Client: The target is heat shock protein 70 from Asteraceae: MFTVFGIPPAPRKVPQIKNCFEIDDNGILTVTSEIVSTGVTEKLTITNQNGRLSKDEIEKMVKDADKYKHEDEEYKKKASAFNALEDCLHTMKNKMKNTRNRKKLMKMEHAVADTTKWLEHNQAASADELVRMKEYLESICV
The starting minibinder is: SFLEKYFPEYIKILYALLRLRKKLKKEYGKNIKITIEYIQDPYLSYRSNLIKVLDIIIKLANQ

The two are predicted to dock like this:
């Protein structure tokens, strides 16, 4: 068995996704994508096509990686904003433990519940939307 | 499915793995099962993560 691992640093609360690529004796590729924390998986099977790709065609994808730089920058902004929002939620939940003012505690509890519910219903949220929700939470702590 | 969106990238990975398998068969005199496990970089798009996987396979096949 021949196995290769990529181990990037991960922001907190972003799900780790493990992809497994396996080729069998018949030249059939199986791709398995797994959310590490839950074990939820999706699988796809790709068969060898009658057409062939040259070595140059395969390597061109790697050489052209820079054309996806804008997409990667947008993804990085989204991941950073998500991590910042999750940190803000964590901080607020900790502050609630020591908050004696009932009116302020109720506002904090409501904001945490609202944000959690919003995240469940807006899984495709942009980086800007995530930043605005973080600003909302921060306004409650002031 | 979400995975089907990236079929062209998977085709390239398939052919890169076939080249690697052919190289390993020459080295070991028999078929070697190949499994690549890759943890996605959360700061990169899914497509860029696939390009990273492809680059790894190409480098192994070319050494």
């Amino acid at each position: 068995m021949f196995t290769v691992f990529g181990i990037p640093p991960a922001p907190r609360k972003v799900p780790q996704i493990k992809n497994c690529f396996e080729i069998d004796d018949n030249g059939i590729l199986t791709v398995t994508s797994e959310i590490v924390s839950t074990g939820v998986t999706e699988k796809l099977t790709i068969t060898n096509q009658n057409g062939r790709l040259s070595k140059d065609e395969i390597e061109k994808m790697v050489k052209d990686a820079d054309k996806y730089k804008h997409e990667d920058e947008e993804y990085k902004k989204k991941a950073s904003a998500f991590n910042a929002l999750e940190d803000c939620l964590h901080t607020m939940k900790n502050k609630m433990k020591n908050t004696r003012n009932r009116k302020k505690l109720m506002k904090m509890e409501h904001a945490v519940a609202d944000t959690t519910k919003w995240l469940e219903h807006n899984q495709a949220a942009s980086a800007d939307e995530l930043v605005r929700m973080k600003e909302y939470l921060e306004s409650i702590c002031v | 499915s979400f995975l089907e969106k990236y079929f062209p990238e998977y085709i390239k990975i398939l052919y890169a793995l076939l080249r690697l398998r052919k190289k390993l068969k020459k080295e070991y005199g028999k078929n070697i099962k190949i499994t690549i496990e890759y943890i996605q970089d959360p700061y990169l798009s899914y497509r860029s993560n696939l390009i990273k996987v492809l680059d790894i396979i190409i480098k192994l096949a070319n050494q």

Consultant: All structures and outcomes here are computed, with each effect judged by comparing predicted interfaces rather than by measurement.

Client: What do I11M, I34T, D41V and I56Q do together?

Consultant: They rank far worse than the start, and the binder cannot be placed reliably. The replaced isoleucines lay against the target's Ile46, Leu53, Phe2 and Val4. Losing hydrophobic contact may matter, but no swap can be singled out.

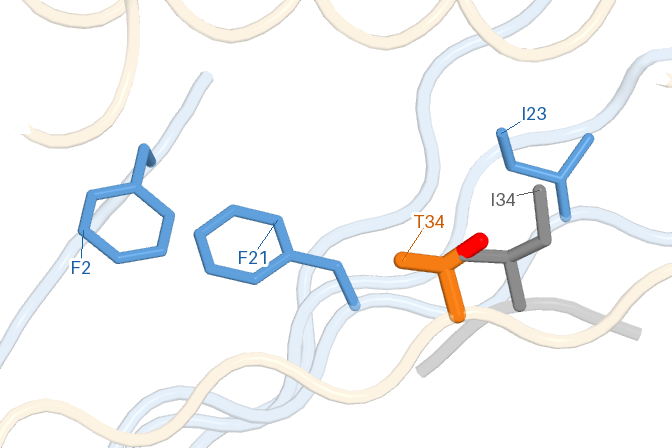
I34T near target Phe2, Phe21 and Ile23, with old side chains gray, new ones orange and target residues blue. These views use one predicted model apiece and draw its polar contacts as dashes; the text follows the consensus of the predictions, so the two can differ.

Client: And E37V alone?

Consultant: It ranks about level, so the start remains the parent. On the binder's strand, valine trades contact with target Thr3, Phe5 and Cys20 for Lys18. The backbone hydrogen bond to target Val4 survives, which may explain the tolerance.

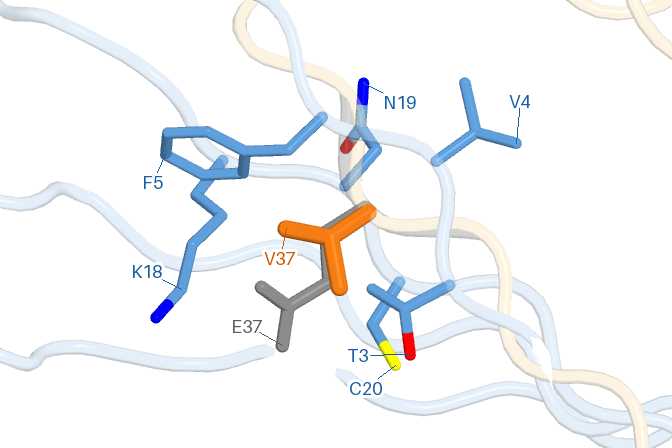
E37V with target Thr3, Val4, Phe5, Lys18, Asn19 and Cys20.

Client: How about E9A, T35N, Y43H and Y46I?

Consultant: That set underperforms in silico. Binder Ala9 loses target Met61, and in the loop, His43 keeps target Pro11 but gives up Lys76 and Ala79. Both smaller side chains cover less surface, a plausible cost.

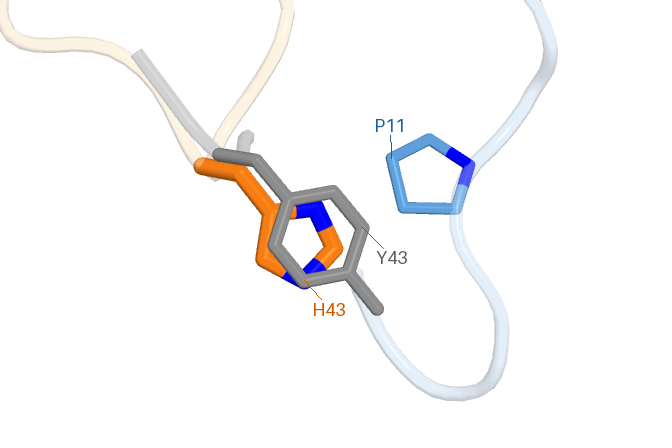
Y43H beside target Pro11, with the old binder overlaid on the new pose.

Client: What happens with S45Q?

Consultant: It ranks better and becomes the parent. In the binder's loop, serine hydrogen-bonded to target Asp72. Glutamine does too, while also bonding to Glu71 and resting against Tyr75. A longer, uncharged hydrogen-bond donor seems to suit this acidic stretch of helix.

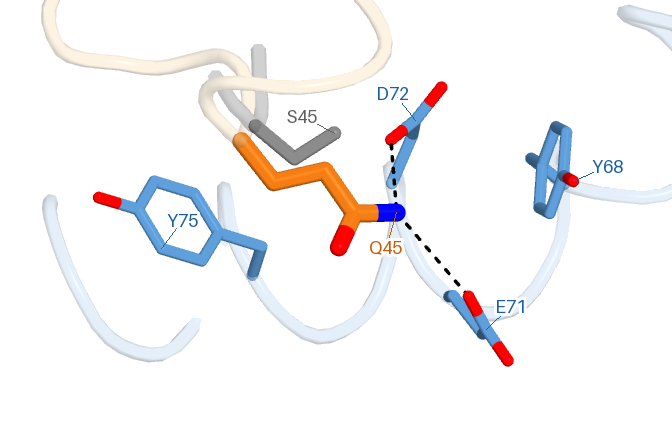
S45Q with target Tyr68, Glu71, Asp72 and Tyr75.

Client: What about Y10S, Y43F, L44S and L50I?

Consultant: The calculation strongly disfavors them and finds no dependable arrangement. Binder Tyr10 sat among target Phe21, Val31, Leu44 and Ile46. Small, polar serine would fill that greasy patch poorly, though the other swaps may contribute.

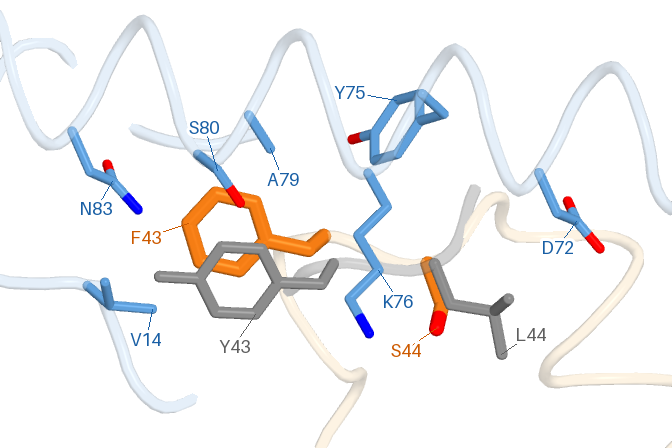
Y43F and L44S overlaid on the parent's pose, near target Asp72, Tyr75, Lys76, Ala79 and Ser80.

Client: And Y15L, Q40Y, L44F and N62Y?

Consultant: This variant scores far below the parent. Hydrogen bonds disappear from binder position 15 to target Asn48 and Gly51, from 40 to Asn19, and from 62 to Glu59. Binder Phe44 also loses touch with target Asp72. These losses probably add up.

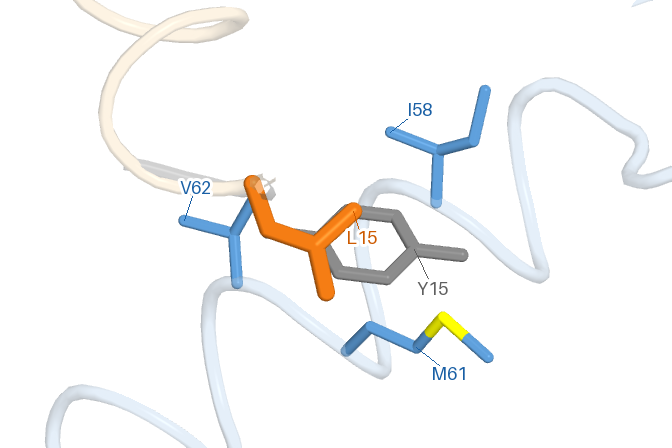
Y15L near target Ile58, Met61 and Val62, with the old binder overlaid on the new pose.

Client: How do Y10R, L17I, I34K and S48E fare?

Consultant: They rank far worse, with no trustworthy placement. In the parent's pose, binder Arg10 would bring charge into a hydrophobic patch, and Glu48 would face the target's acidic Asp72. Either could be responsible.

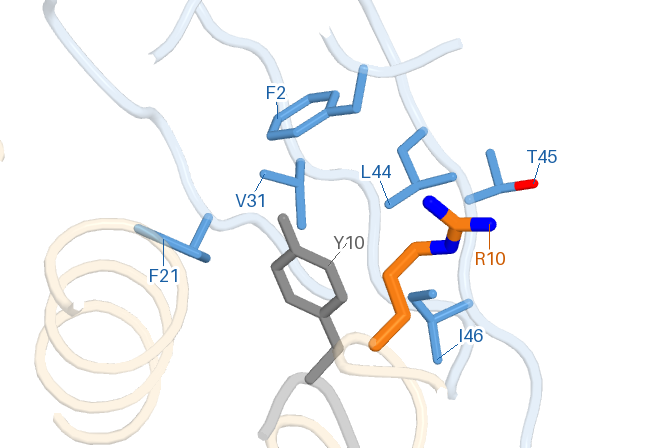
Y10R overlaid on the parent's pose, near target Phe21, Val31, Leu44 and Ile46.

Client: What about Y10M, K12Y, L14Y and E37V?

Consultant: Together they outperform the parent in silico, and all four carry forward. On the binder's first helix, Met10 retains target Phe21, Val31 and Ile46. Tyr12 reaches beyond target Met61 to Leu53 and Ile58. Tyr14 spreads across target Ile23, Leu29 and Ile46 and hydrogen-bonds to the Gly27 backbone. Binder Val37 bonds to the backbone of target Val4. The rings' wider coverage may explain the gain, but this round cannot apportion credit.

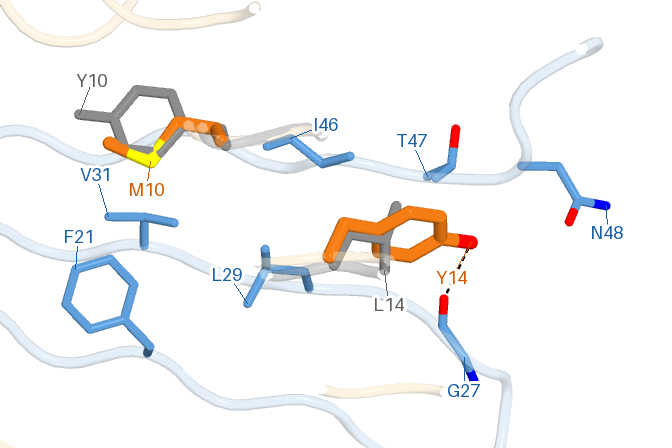
L14Y and Y10M with target Phe21, Gly27, Leu29, Val31, Ile46, Thr47 and Asn48.

Client: And I13L, L18Y, R19V and L60A?

Consultant: They score below the new parent. Binder Tyr18 only grazes target Ile23, which leucine rested against, while Met10 loses target Phe21 and Tyr14 loses Ile23. R19V removes a like-charge pairing with target Lys55, but any benefit is apparently outweighed.

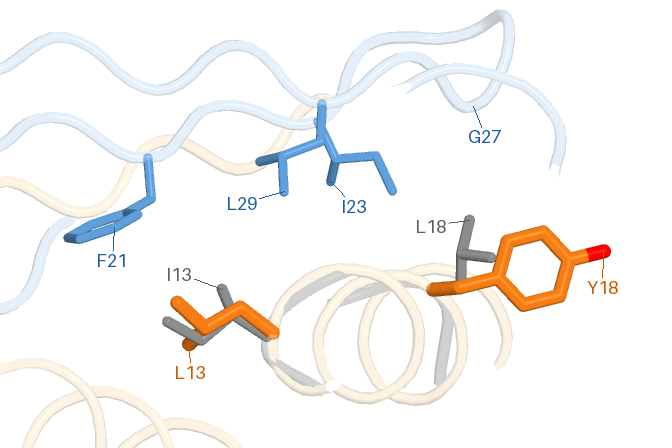
I13L and L18Y with target Phe21, Ile23, Gly27 and Leu29.

Client: What does Y15L do by itself?

Consultant: It ranks worse. Binder Tyr15 lies along target Gln49, Arg52 and Leu53 and hydrogen-bonds to the Gly51 backbone. Leucine keeps only Leu53, suggesting that this target loop rewards both the ring's reach and its hydroxyl.

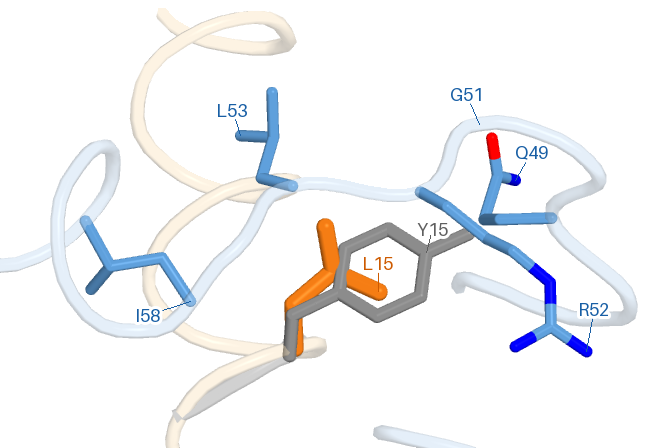
Y15L with target Gln49, Gly51, Arg52, Leu53 and Ile58.

Client: How about M10I, I32F, Y38R and I51R?

Consultant: They underperform by a wide margin in silico. Binder Ile10 loses target Phe21 and Val31, perhaps because it is shorter and branched. On the second helix, Arg51 gains a salt bridge to target Asp72 but abandons Val62 and Ala65. The new charge pair does not rescue the set.

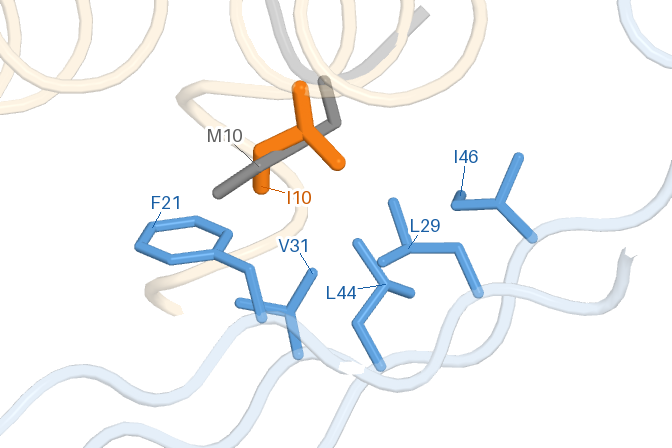
M10I with target Phe21, Leu29, Val31, Leu44 and Ile46.

Client: And S48D?

Consultant: This single swap scores far below the parent. Binder Ser48 hydrogen-bonds to target Asp72, whereas aspartate sets a negative charge beside it, and binder Gln45 loses its Asp72 bond too. Repulsion is the likely cause, consistent with the earlier set containing S48E.

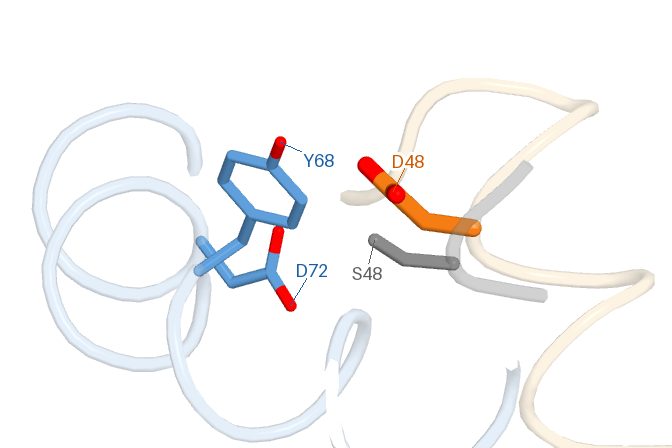
S48D with target Tyr68 and Asp72.

Client: What about L3F, Y12K, Q40M and L54V?

Consultant: The calculation heavily disfavors them. Binder Phe3 loses target Ser33 and the backbone bond to Glu42. Binder Lys12 and Val54 both let go of target Ile58, and Met40 cannot make glutamine's hydrogen bond to target Asn19. The cost may be shared.

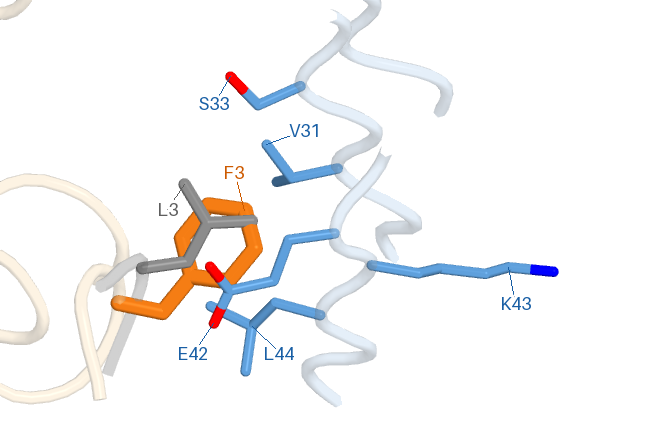
L3F with target Val31, Ser33, Glu42, Lys43 and Leu44.

Client: And L18I?

Consultant: It scores on a par with the parent, which stays. Both side chains contact target Ile23, so either aliphatic shape seems adequate.

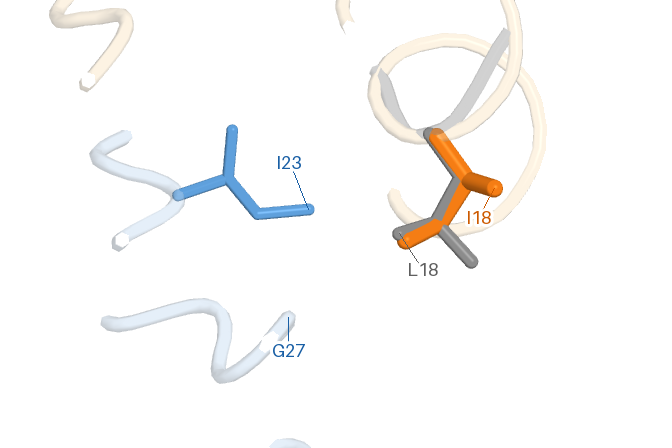
L18I with target Ile23 and Gly27.

Client: What does S1R do?

Consultant: The ranking is essentially unchanged, and serine is retained. Its hydrogen bond to target Glu42 gives way to a glancing contact, with no salt bridge. That bond at the binder's tip appears dispensable.

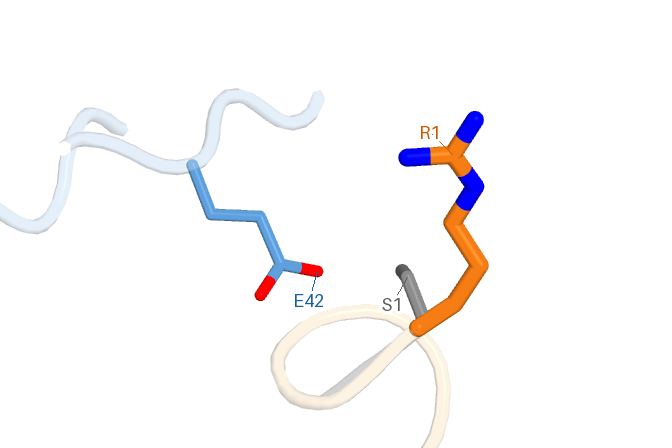
S1R beside target Glu42.

Client: How about F2I, Y12K, T35I and Q40P?

Consultant: They rank worse. Binder Lys12 loses target Leu53 and Ile58. Backbone bonds also go, from binder position 2 to target Glu42, from 35 to Phe2, and from 40 to Ile17. Proline lacks an amide hydrogen, which may explain that last loss.

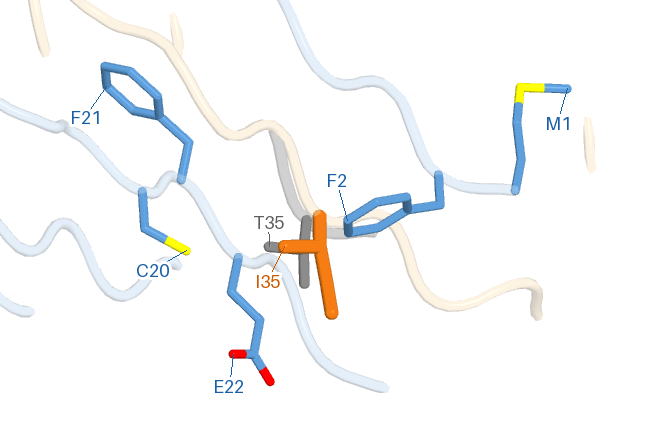
T35I with target Met1, Phe2, Cys20, Phe21 and Glu22.

Client: Which design comes out best overall?

Consultant: The one carrying Y10M, K12Y, L14Y, E37V and S45Q. It ranks far better than the start, with a confidently predicted interface: SFLEKYFPEMIYIYYALLRLRKKLKKEYGKNIKITIVYIQDPYLQYRSNLIKVLDIIIKLANQ

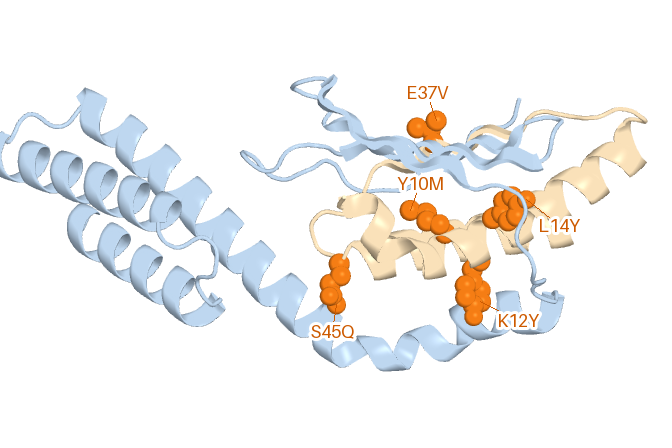
The final complex, with the target pale blue, the binder pale orange and side chains that differ from the start as orange spheres.

Client: So what does this target want from a binder?

Consultant: The predictions favor broad hydrophobic coverage from the first helix: methionine or tyrosine at binder position 10 against target Phe21, Val31 and Ile46, and tyrosines at 12, 14 and 15. Of those tyrosines, only Tyr15 is tested alone. Leucine or isoleucine serves at 18.

The favored design also pairs the backbone of binder residues 34 to 40 with the target's chain around Phe2 to Val4 and Ile17 to Ile23. Its second helix sets Ile51 and Leu54 against the hydrophobic face around target Val62. Near the target's acidic Glu71 and Asp72, the predictions favor uncharged hydrogen-bond donors, glutamine at binder position 45 and serine at 48.

The clearest things to avoid are a negative charge at binder position 48 and leucine at 15. On weaker evidence from combined swaps, the calculation also disfavors serine, arginine or isoleucine at 10, lysine at 12, and replacing Gln40.